Scientist: The target is a bacterial ester cyclase, and the site is a stretch of β-sheet bordered by helices.

Target sequence: MGGAVSDQDPKNVVRQLIDEVMNRGNLSVLEDLYSPRLAPAAHRWVEPFLASFTDVRMRIVELVAEGETVVGRFACSGTHTGTWLGHPATGRRFTDVAEVYFFRVVDGRIVRAWGLEDTADRVRQLGLHRT

Starting minibinder: MKEKIKELIEEVIEIDGKLPVDILQLGGEGSDLEVFVDWLEELLDDEKEIKEYEKLFKEAEEKRKK

In silico complex, binder last:
């Protein structure tokens, strides 16, 4: 495997995803953080979330690297200002909803990601009566 | 380092047992269970621990479907 396109520490790639994309809404940064093959899918993941929620604050609770793999635990907060899961905006805020994600980072870019988030907790905090 | 990784794996299993849960997969193939085990094998060395976490994840998935 040749030299990195970037010298970024794999954890720094994930930090930039959190800081620039999730917390600041700089969606074009996704093109720098994901492989070109994955960037369209990353947009499809992030854009609906940011259309449903504003004042998003994603906090890194834990970030661990092993080889090319980064595992992160995140706490997400946001205000429900757009339609989400078929529910019109409530104006309520959810806080510190847990997320855990695994990333494979090669040459400064995410080439694989998998994870999950505690949607049941977000539904409960927003007062939505269907789960 | 390994203890923190195990704590994160255990949290994945806890969240996976809830209804609803949102699961994201980018750049991979297979069921959520198969993908989860692939990540375990990347992160852990102990085959018995990997098998136990696999079992717990399957149980969480079954709980969610009931």
């Amino acid at each position: 495997m040749g030299g990195a396109v970037s010298d970024q520490d794999p954890k720094n790639v994930v930090r930039q995803l959190i800081d620039e994309v999730m917390n600041r809404g700089n969606l074009s940064v996704l093109e720098d953080l994901y492989s070109p093959r994955l960037a369209p899918a990353a947009h499809r993941w992030v854009e609906p979330f940011l259309a449903s929620f504003t004042d998003v604050r994603m906090r890194i609770v834990e970030l661990v690297a092993e080889g090319e793999t980064v595992v992160g635990r995140f706490a997400c907060s946001g205000t429900h200002t757009g339609t989400w899961l078929g529910h019109p905006a409530t104006g309520r805020r959810f806080t510190d909803v847990a997320e855990v994600y695994f990333f494979r980072v090669v040459d400064g870019r995410i080439v694989r990601a998998w994870g999950l988030e505690d949607t049941a907790d977000r539904v409960r905090q927003l007062g939505l009566h269907r789960t | 380092m390994k203890e923190k990784i195990k704590e994160l794996i255990e949290e994945v299993i806890e969240i996976d047992g809830k209804l609803p849960v949102d699961i994201l997969q980018l750049g991979g193939e297979g069921s959520d269970l198969e993908v989860f085990v692939d990540w375990l094998e990347e992160l852990l060395d102990d085959e018995k621990e990997i098998k136990e976490y696999e079992k717990l994840f399957k149980e969480a998935e079954e709980k969610r479907k009931k």

Colleague: All structures and effects on binding here are computed, not measured. Substituted residues belong to the binder, and the partners they touch belong to the target.

Scientist: Binder Leu24, in the strand, rests against target Trp45 and Tyr101. What does Leu24→His do?

Colleague: It outperforms the start in silico and becomes the running best. Histidine keeps that packing and the backbone bond to Gly115, so its contacts leave the gain unexplained.

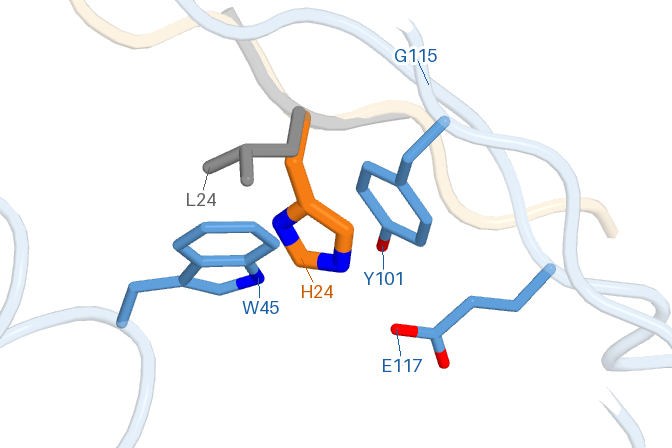
Leu24→His is shown with the old side chain gray, the new one orange, and target Trp45, Tyr101, Gly115 and Glu117 blue. The close-ups each come from a single predicted structure, whose polar contacts are dashed; the text counts only contacts that most of the models share.

Scientist: And Leu26→Pro + Gly28→Ser? Strand residue Leu26 touches Ala41, Ala42 and Trp45 and pairs backbones with Ala113; loop residue Gly28 grazes Arg112.

Colleague: The pair is predicted to be deleterious. Proline retains only Trp45, while serine brushes Ala113 and Trp114. Proline's missing amide hydrogen may disrupt strand pairing, though neither substitution is isolated.

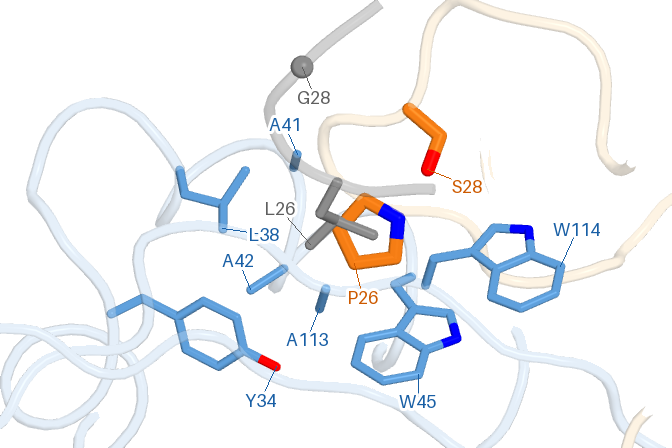
Leu26→Pro + Gly28→Ser appears beside target Ala41, Ala42, Trp45 and Ala113.

Scientist: What about Glu7→Ile + Asp22→Thr? Helical Glu7 has no steady partner; strand residue Asp22 hydrogen-bonds to Thr119 and the Glu117 backbone.

Colleague: This design outperforms in silico, and both substitutions carry forward. Threonine preserves those bonds without putting a negative charge near Glu117, a plausible benefit, although Ile7 may contribute.

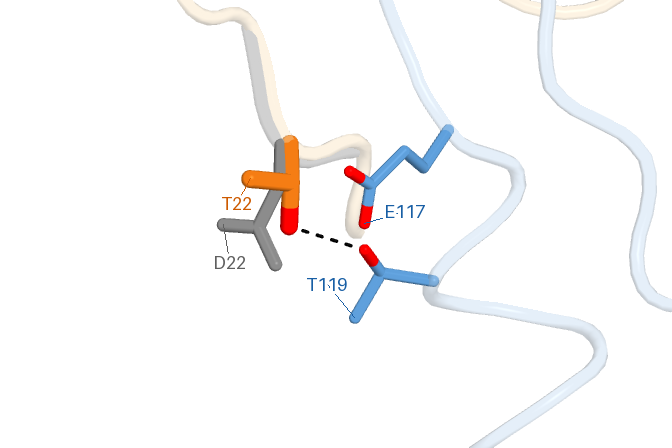
Asp22→Thr is shown with target Glu117 and Thr119.

Scientist: Take Lys2→Gly + Leu8→Ile + Ile23→Tyr + Leu26→Phe. In the first helix, Lys2 skims Glu66 and Leu8 meets Glu62, Val71 and Arg73. In the strand, Ile23 touches Trp114 and Leu116, and Leu26 touches Ala41 and Ala42.

Colleague: It underperforms badly in silico, with no reliable placement. The aromatic rings might crowd the strand, but any of these substitutions could be responsible.

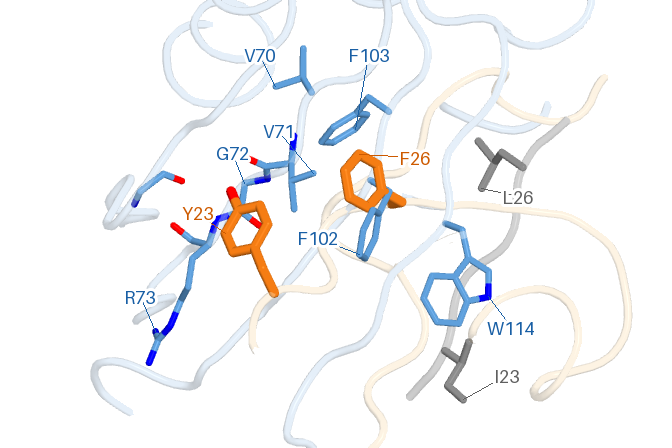
Ile23→Tyr + Leu26→Phe is overlaid on the earlier pose, with target Val71, Phe102 and Trp114.

Scientist: Glu42, in the second helix, only grazes Thr69. How does Glu42→Ile fare?

Colleague: It is predicted to be neutral and is not kept. Isoleucine just brushes Thr69 and Arg104, suggesting a peripheral position.

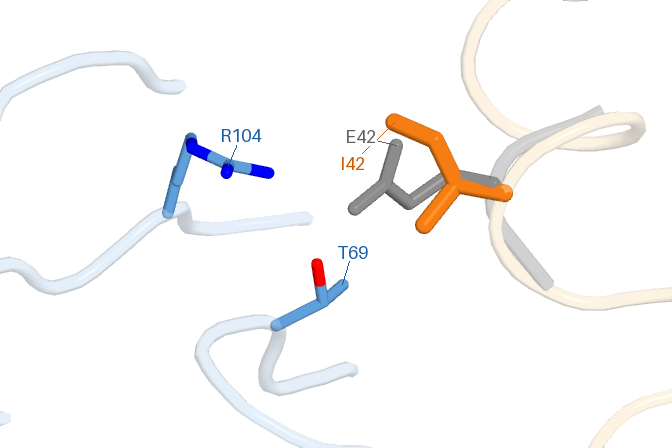
Glu42→Ile appears with target Thr69 and Arg104.

Scientist: And Ile5→Met + Phe36→Thr? Ile5 in the first helix lies on Val64, and Phe36 in the second lies on Trp114.

Colleague: The prediction is strongly deleterious, and the binding mode becomes uncertain. Losing aromatic packing on Trp114 could explain it, but Met5 is not ruled out.

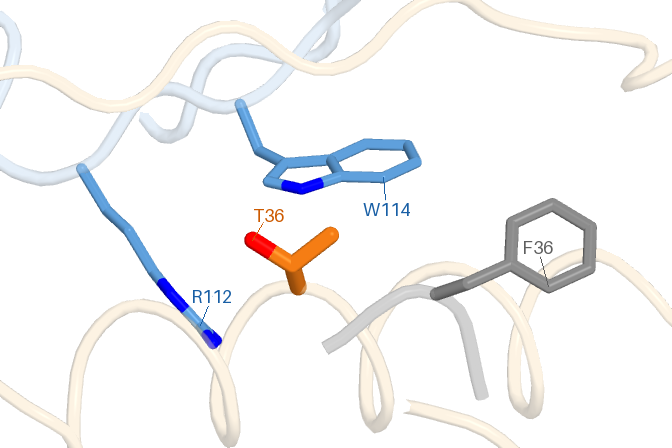
Phe36→Thr is laid onto the earlier pose beside target Arg112 and Trp114.

Scientist: Consider Val12→Trp + His24→Leu. From the first helix, Val12 nestles among Val100, Phe102, Trp114 and Leu116. His24 packs as before and now hydrogen-bonds to Trp45.

Colleague: This greatly underperforms in silico, without a trustworthy pose. Leu24 was tolerated at the start, so I suspect tryptophan is too bulky, although histidine's hydrogen bond is also removed.

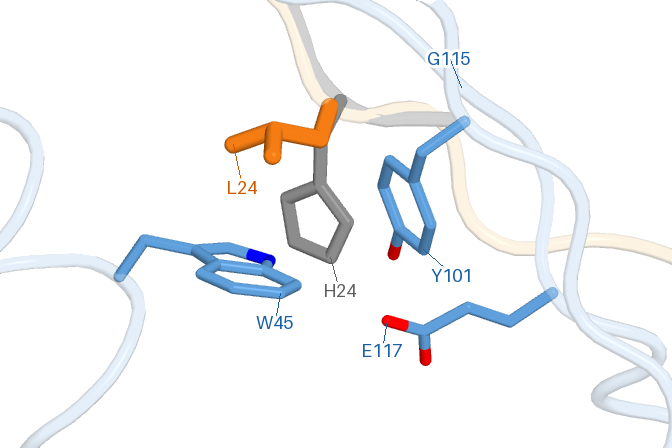
His24→Leu is shown with target Trp45, Tyr101, Gly115 and Glu117.

Scientist: What of Met1→Thr + Glu42→Asn? Terminal Met1 lightly touches Val64, as Glu42 does Thr69.

Colleague: The predicted effect is neutral, so the running best stands. Thr1 skims Val64 and Glu66, and Asn42 skims Thr69 and Arg104, probably too lightly to matter.

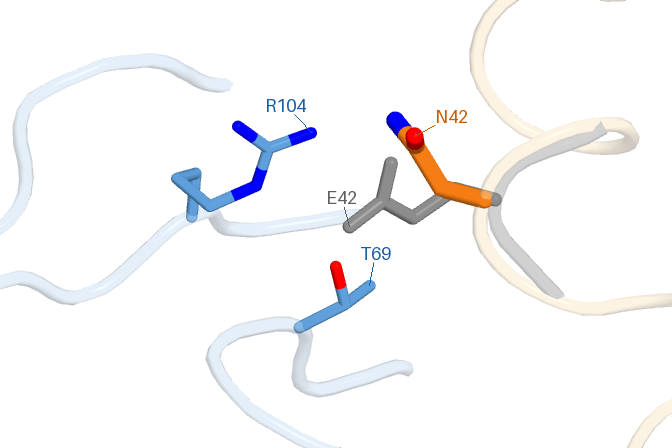
Glu42→Asn appears beside target Thr69 and Arg104.

Scientist: Val35, in the second helix, leans on Trp114. What happens with Val35→Glu?

Colleague: It roughly matches the running best in silico and is set aside. Glutamate still meets Trp114 and adds a salt bridge to Arg112, perhaps offset by the cost of shedding water.

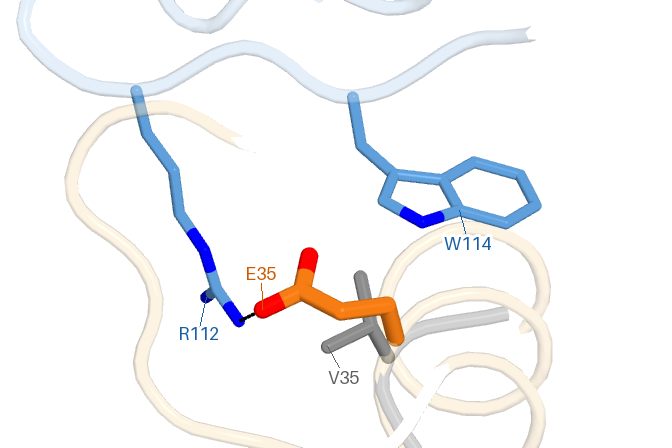
Val35→Glu is shown with target Arg112 and Trp114.

Scientist: How about Met1→Asn + Val12→Ala + Pro20→Ile + Glu49→Asp? Met1 grazes Val64, Val12 occupies its hydrophobic patch, strand residue Pro20 meets Thr119 and Ala120, and third-helix Glu49 has no steady partner.

Colleague: Together they are predicted to be beneficial, giving a new running best. Asn1 packs against Val64 and bonds to the Ala65 backbone, Ala12 keeps Val100 and Phe102, and Asp49 stays free. Ile20 adds a backbone bond to Thr119, plausibly extending the strand pairing, though the credit cannot be divided here.

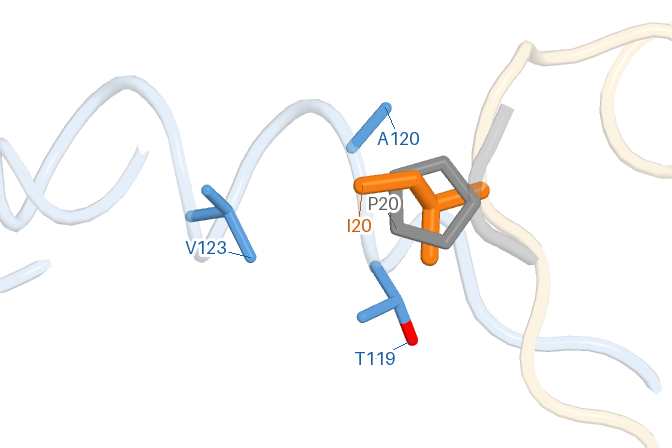
Pro20→Ile appears with target Thr119, Ala120 and Val123.

Scientist: Ile23 sits against Trp114 and Leu116. What does Ile23→Leu do?

Colleague: It underperforms by a wide margin in silico. Leucine has the same partners, so contacts don't explain it. Perhaps β-branched isoleucine supports the strand better.

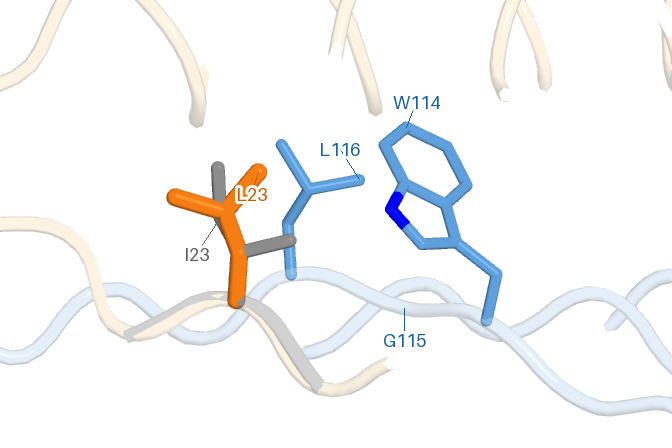
Ile23→Leu is shown beside target Trp114, Gly115 and Leu116.

Scientist: And Glu29→Lys + Asp32→Pro + Glu42→Ile + Glu52→Lys? Loop Glu29 and helical Glu52 lack steady partners. In the second helix, Asp32 grazes Trp114, and Glu42 now bonds to Thr69 and forms a salt bridge with Arg104.

Colleague: That is predicted to be highly deleterious, leaving no dependable pose. Proline might distort the helix, or the shift toward positive charge might suit this arginine-bearing surface poorly.

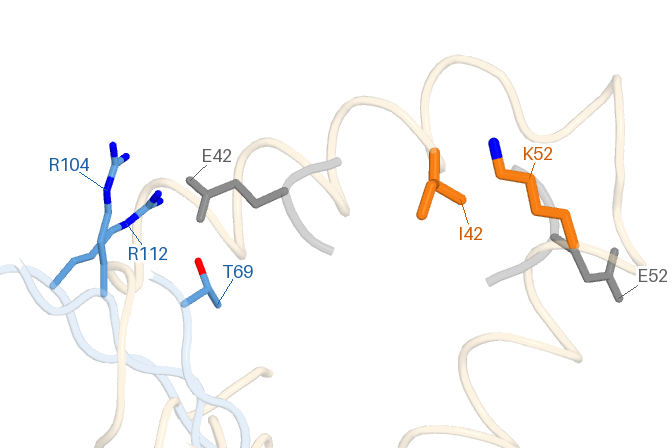
Glu42→Ile + Glu52→Lys is overlaid on the earlier pose, with target Thr69, Arg104 and Arg112.

Scientist: Ala12 touches Val100 and Phe102. What about Ala12→Val?

Colleague: In silico it underperforms sharply, and placement becomes uncertain. Valine fitted earlier designs, so the preference seems to depend on context; the substitutions that accompanied alanine may leave less room.

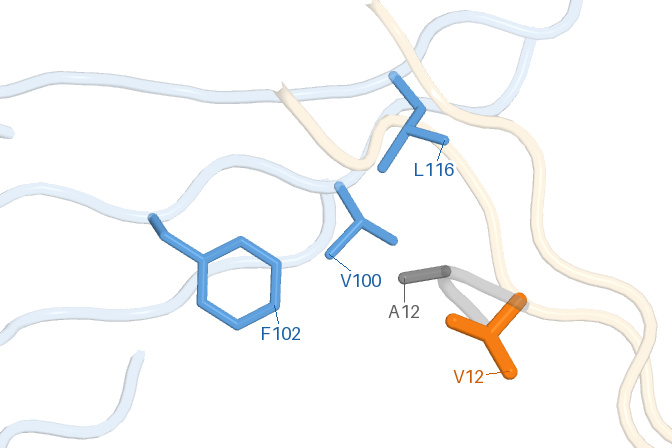
Ala12→Val is laid onto the earlier pose near target Val100, Phe102 and Leu116.

Scientist: And Phe36→Ile, where the ring rests on Trp114?

Colleague: It is predicted to be strongly deleterious, with no convincing docking. Like the design containing Thr36, this suggests a need for the ring's shape, beyond simple hydrophobicity.

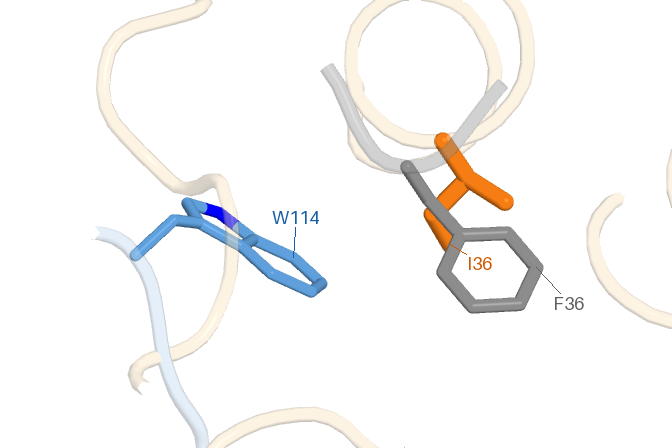
Phe36→Ile is overlaid on the earlier pose beside target Trp114.

Scientist: Consider Asp32→Ile + Trp39→Ile. Asp32 skims Trp114, while Trp39, on the same helix, spans Thr69, Phe102 through Arg104, and Arg112 through Trp114.

Colleague: The design severely underperforms in silico and cannot be placed reliably. Isoleucine probably cannot cover tryptophan's broad footprint, though Ile32 may share the blame.

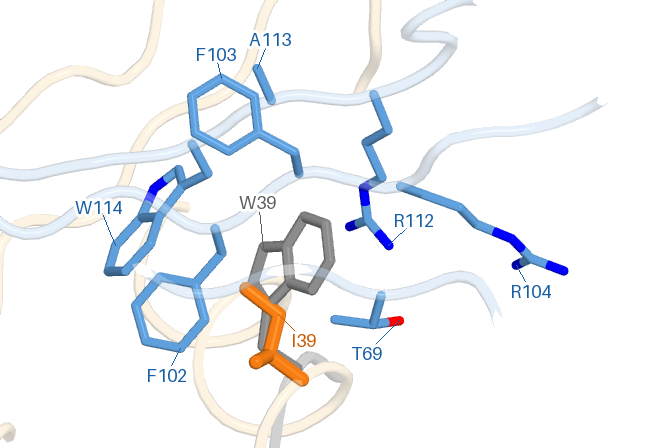
Trp39→Ile is laid onto the earlier pose among target Phe102, Arg104, Arg112 and Trp114.

Scientist: What about Ile9→Met + Phe57→Trp? First-helix Ile9 brushes Phe102, and third-helix Phe57 contacts Trp114.

Colleague: The prediction is deleterious. Met9 packs against Phe102, and Trp57 reaches Leu116 as well as Trp114. The added contact may come at the price of straining the binder's core.

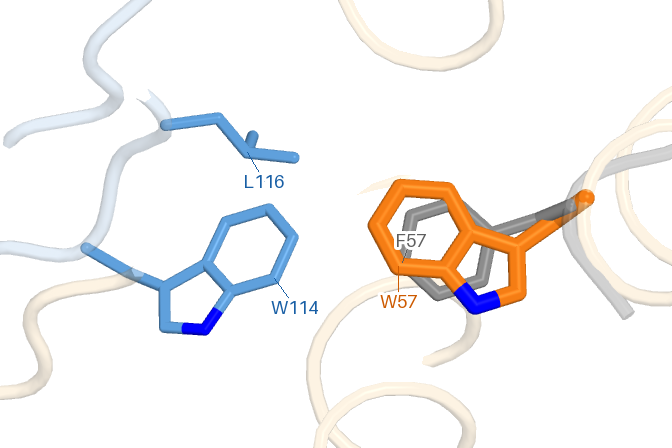
Phe57→Trp appears with target Trp114 and Leu116.

Scientist: And Ile20→Pro + Asp32→Pro + Val35→Pro + Glu42→Ile? Ile20 pairs with Thr119 and Ala120, Asp32 grazes Trp114, Val35 rests on it, and Glu42 engages Thr69 and Arg104.

Colleague: It heavily underperforms in silico. Pro20 loses the Thr119 backbone bond, Pro32 has no steady contact, and Pro35 and Ile42 only skim the target. Lost bonds and prolines within a helix could both contribute.

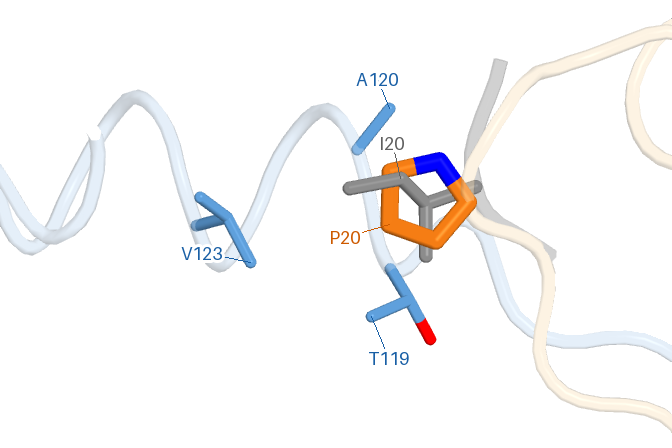
Ile20→Pro is shown with target Thr119, Ala120 and Val123.

Scientist: Which design is best overall?

Colleague: The one carrying Met1→Asn + Glu7→Ile + Val12→Ala + Pro20→Ile + Asp22→Thr + Leu24→His + Glu49→Asp. It far outperforms the start in silico, with a confidently predicted interface.

Its sequence: NKEKIKILIEEAIEIDGKLIVTIHQLGGEGSDLEVFVDWLEELLDDEKDIKEYEKLFKEAEEKRKK

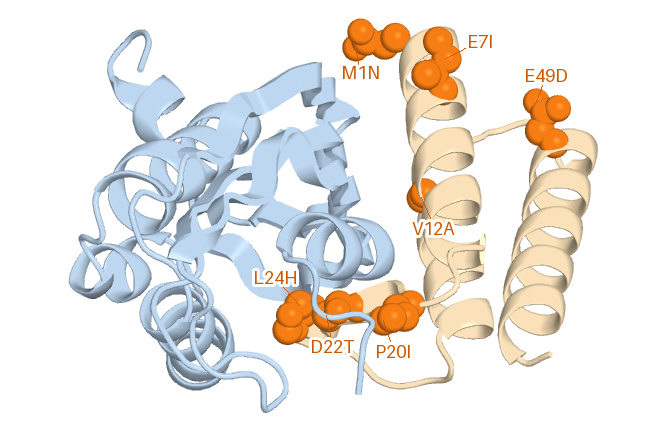
The whole complex shows the target pale blue, the binder pale orange, and side chains that differ from the start as orange spheres.

Scientist: So what does this target want from a binder?

Colleague: The predictions favor a binder strand, positions 20 to 26, paired with the target backbone from Ala113 to Ala120. They prefer histidine to leucine at 24, and isoleucine to leucine at 23. Combined substitutions also point to a backbone hydrogen-bond donor at 20 and an uncharged polar side chain at 22, near target Glu117.

Around target Phe102 and Trp114, they favor keeping the binder's aromatic Phe36, probably Trp39 and Phe57 too, and a small residue at 12 in the final setting. Binder position 42 looks tolerant in earlier designs, and an extra salt bridge from 35 brings no predicted gain. Less directly, they argue against proline in the strand or second helix, and against extra bulk where packing is already close.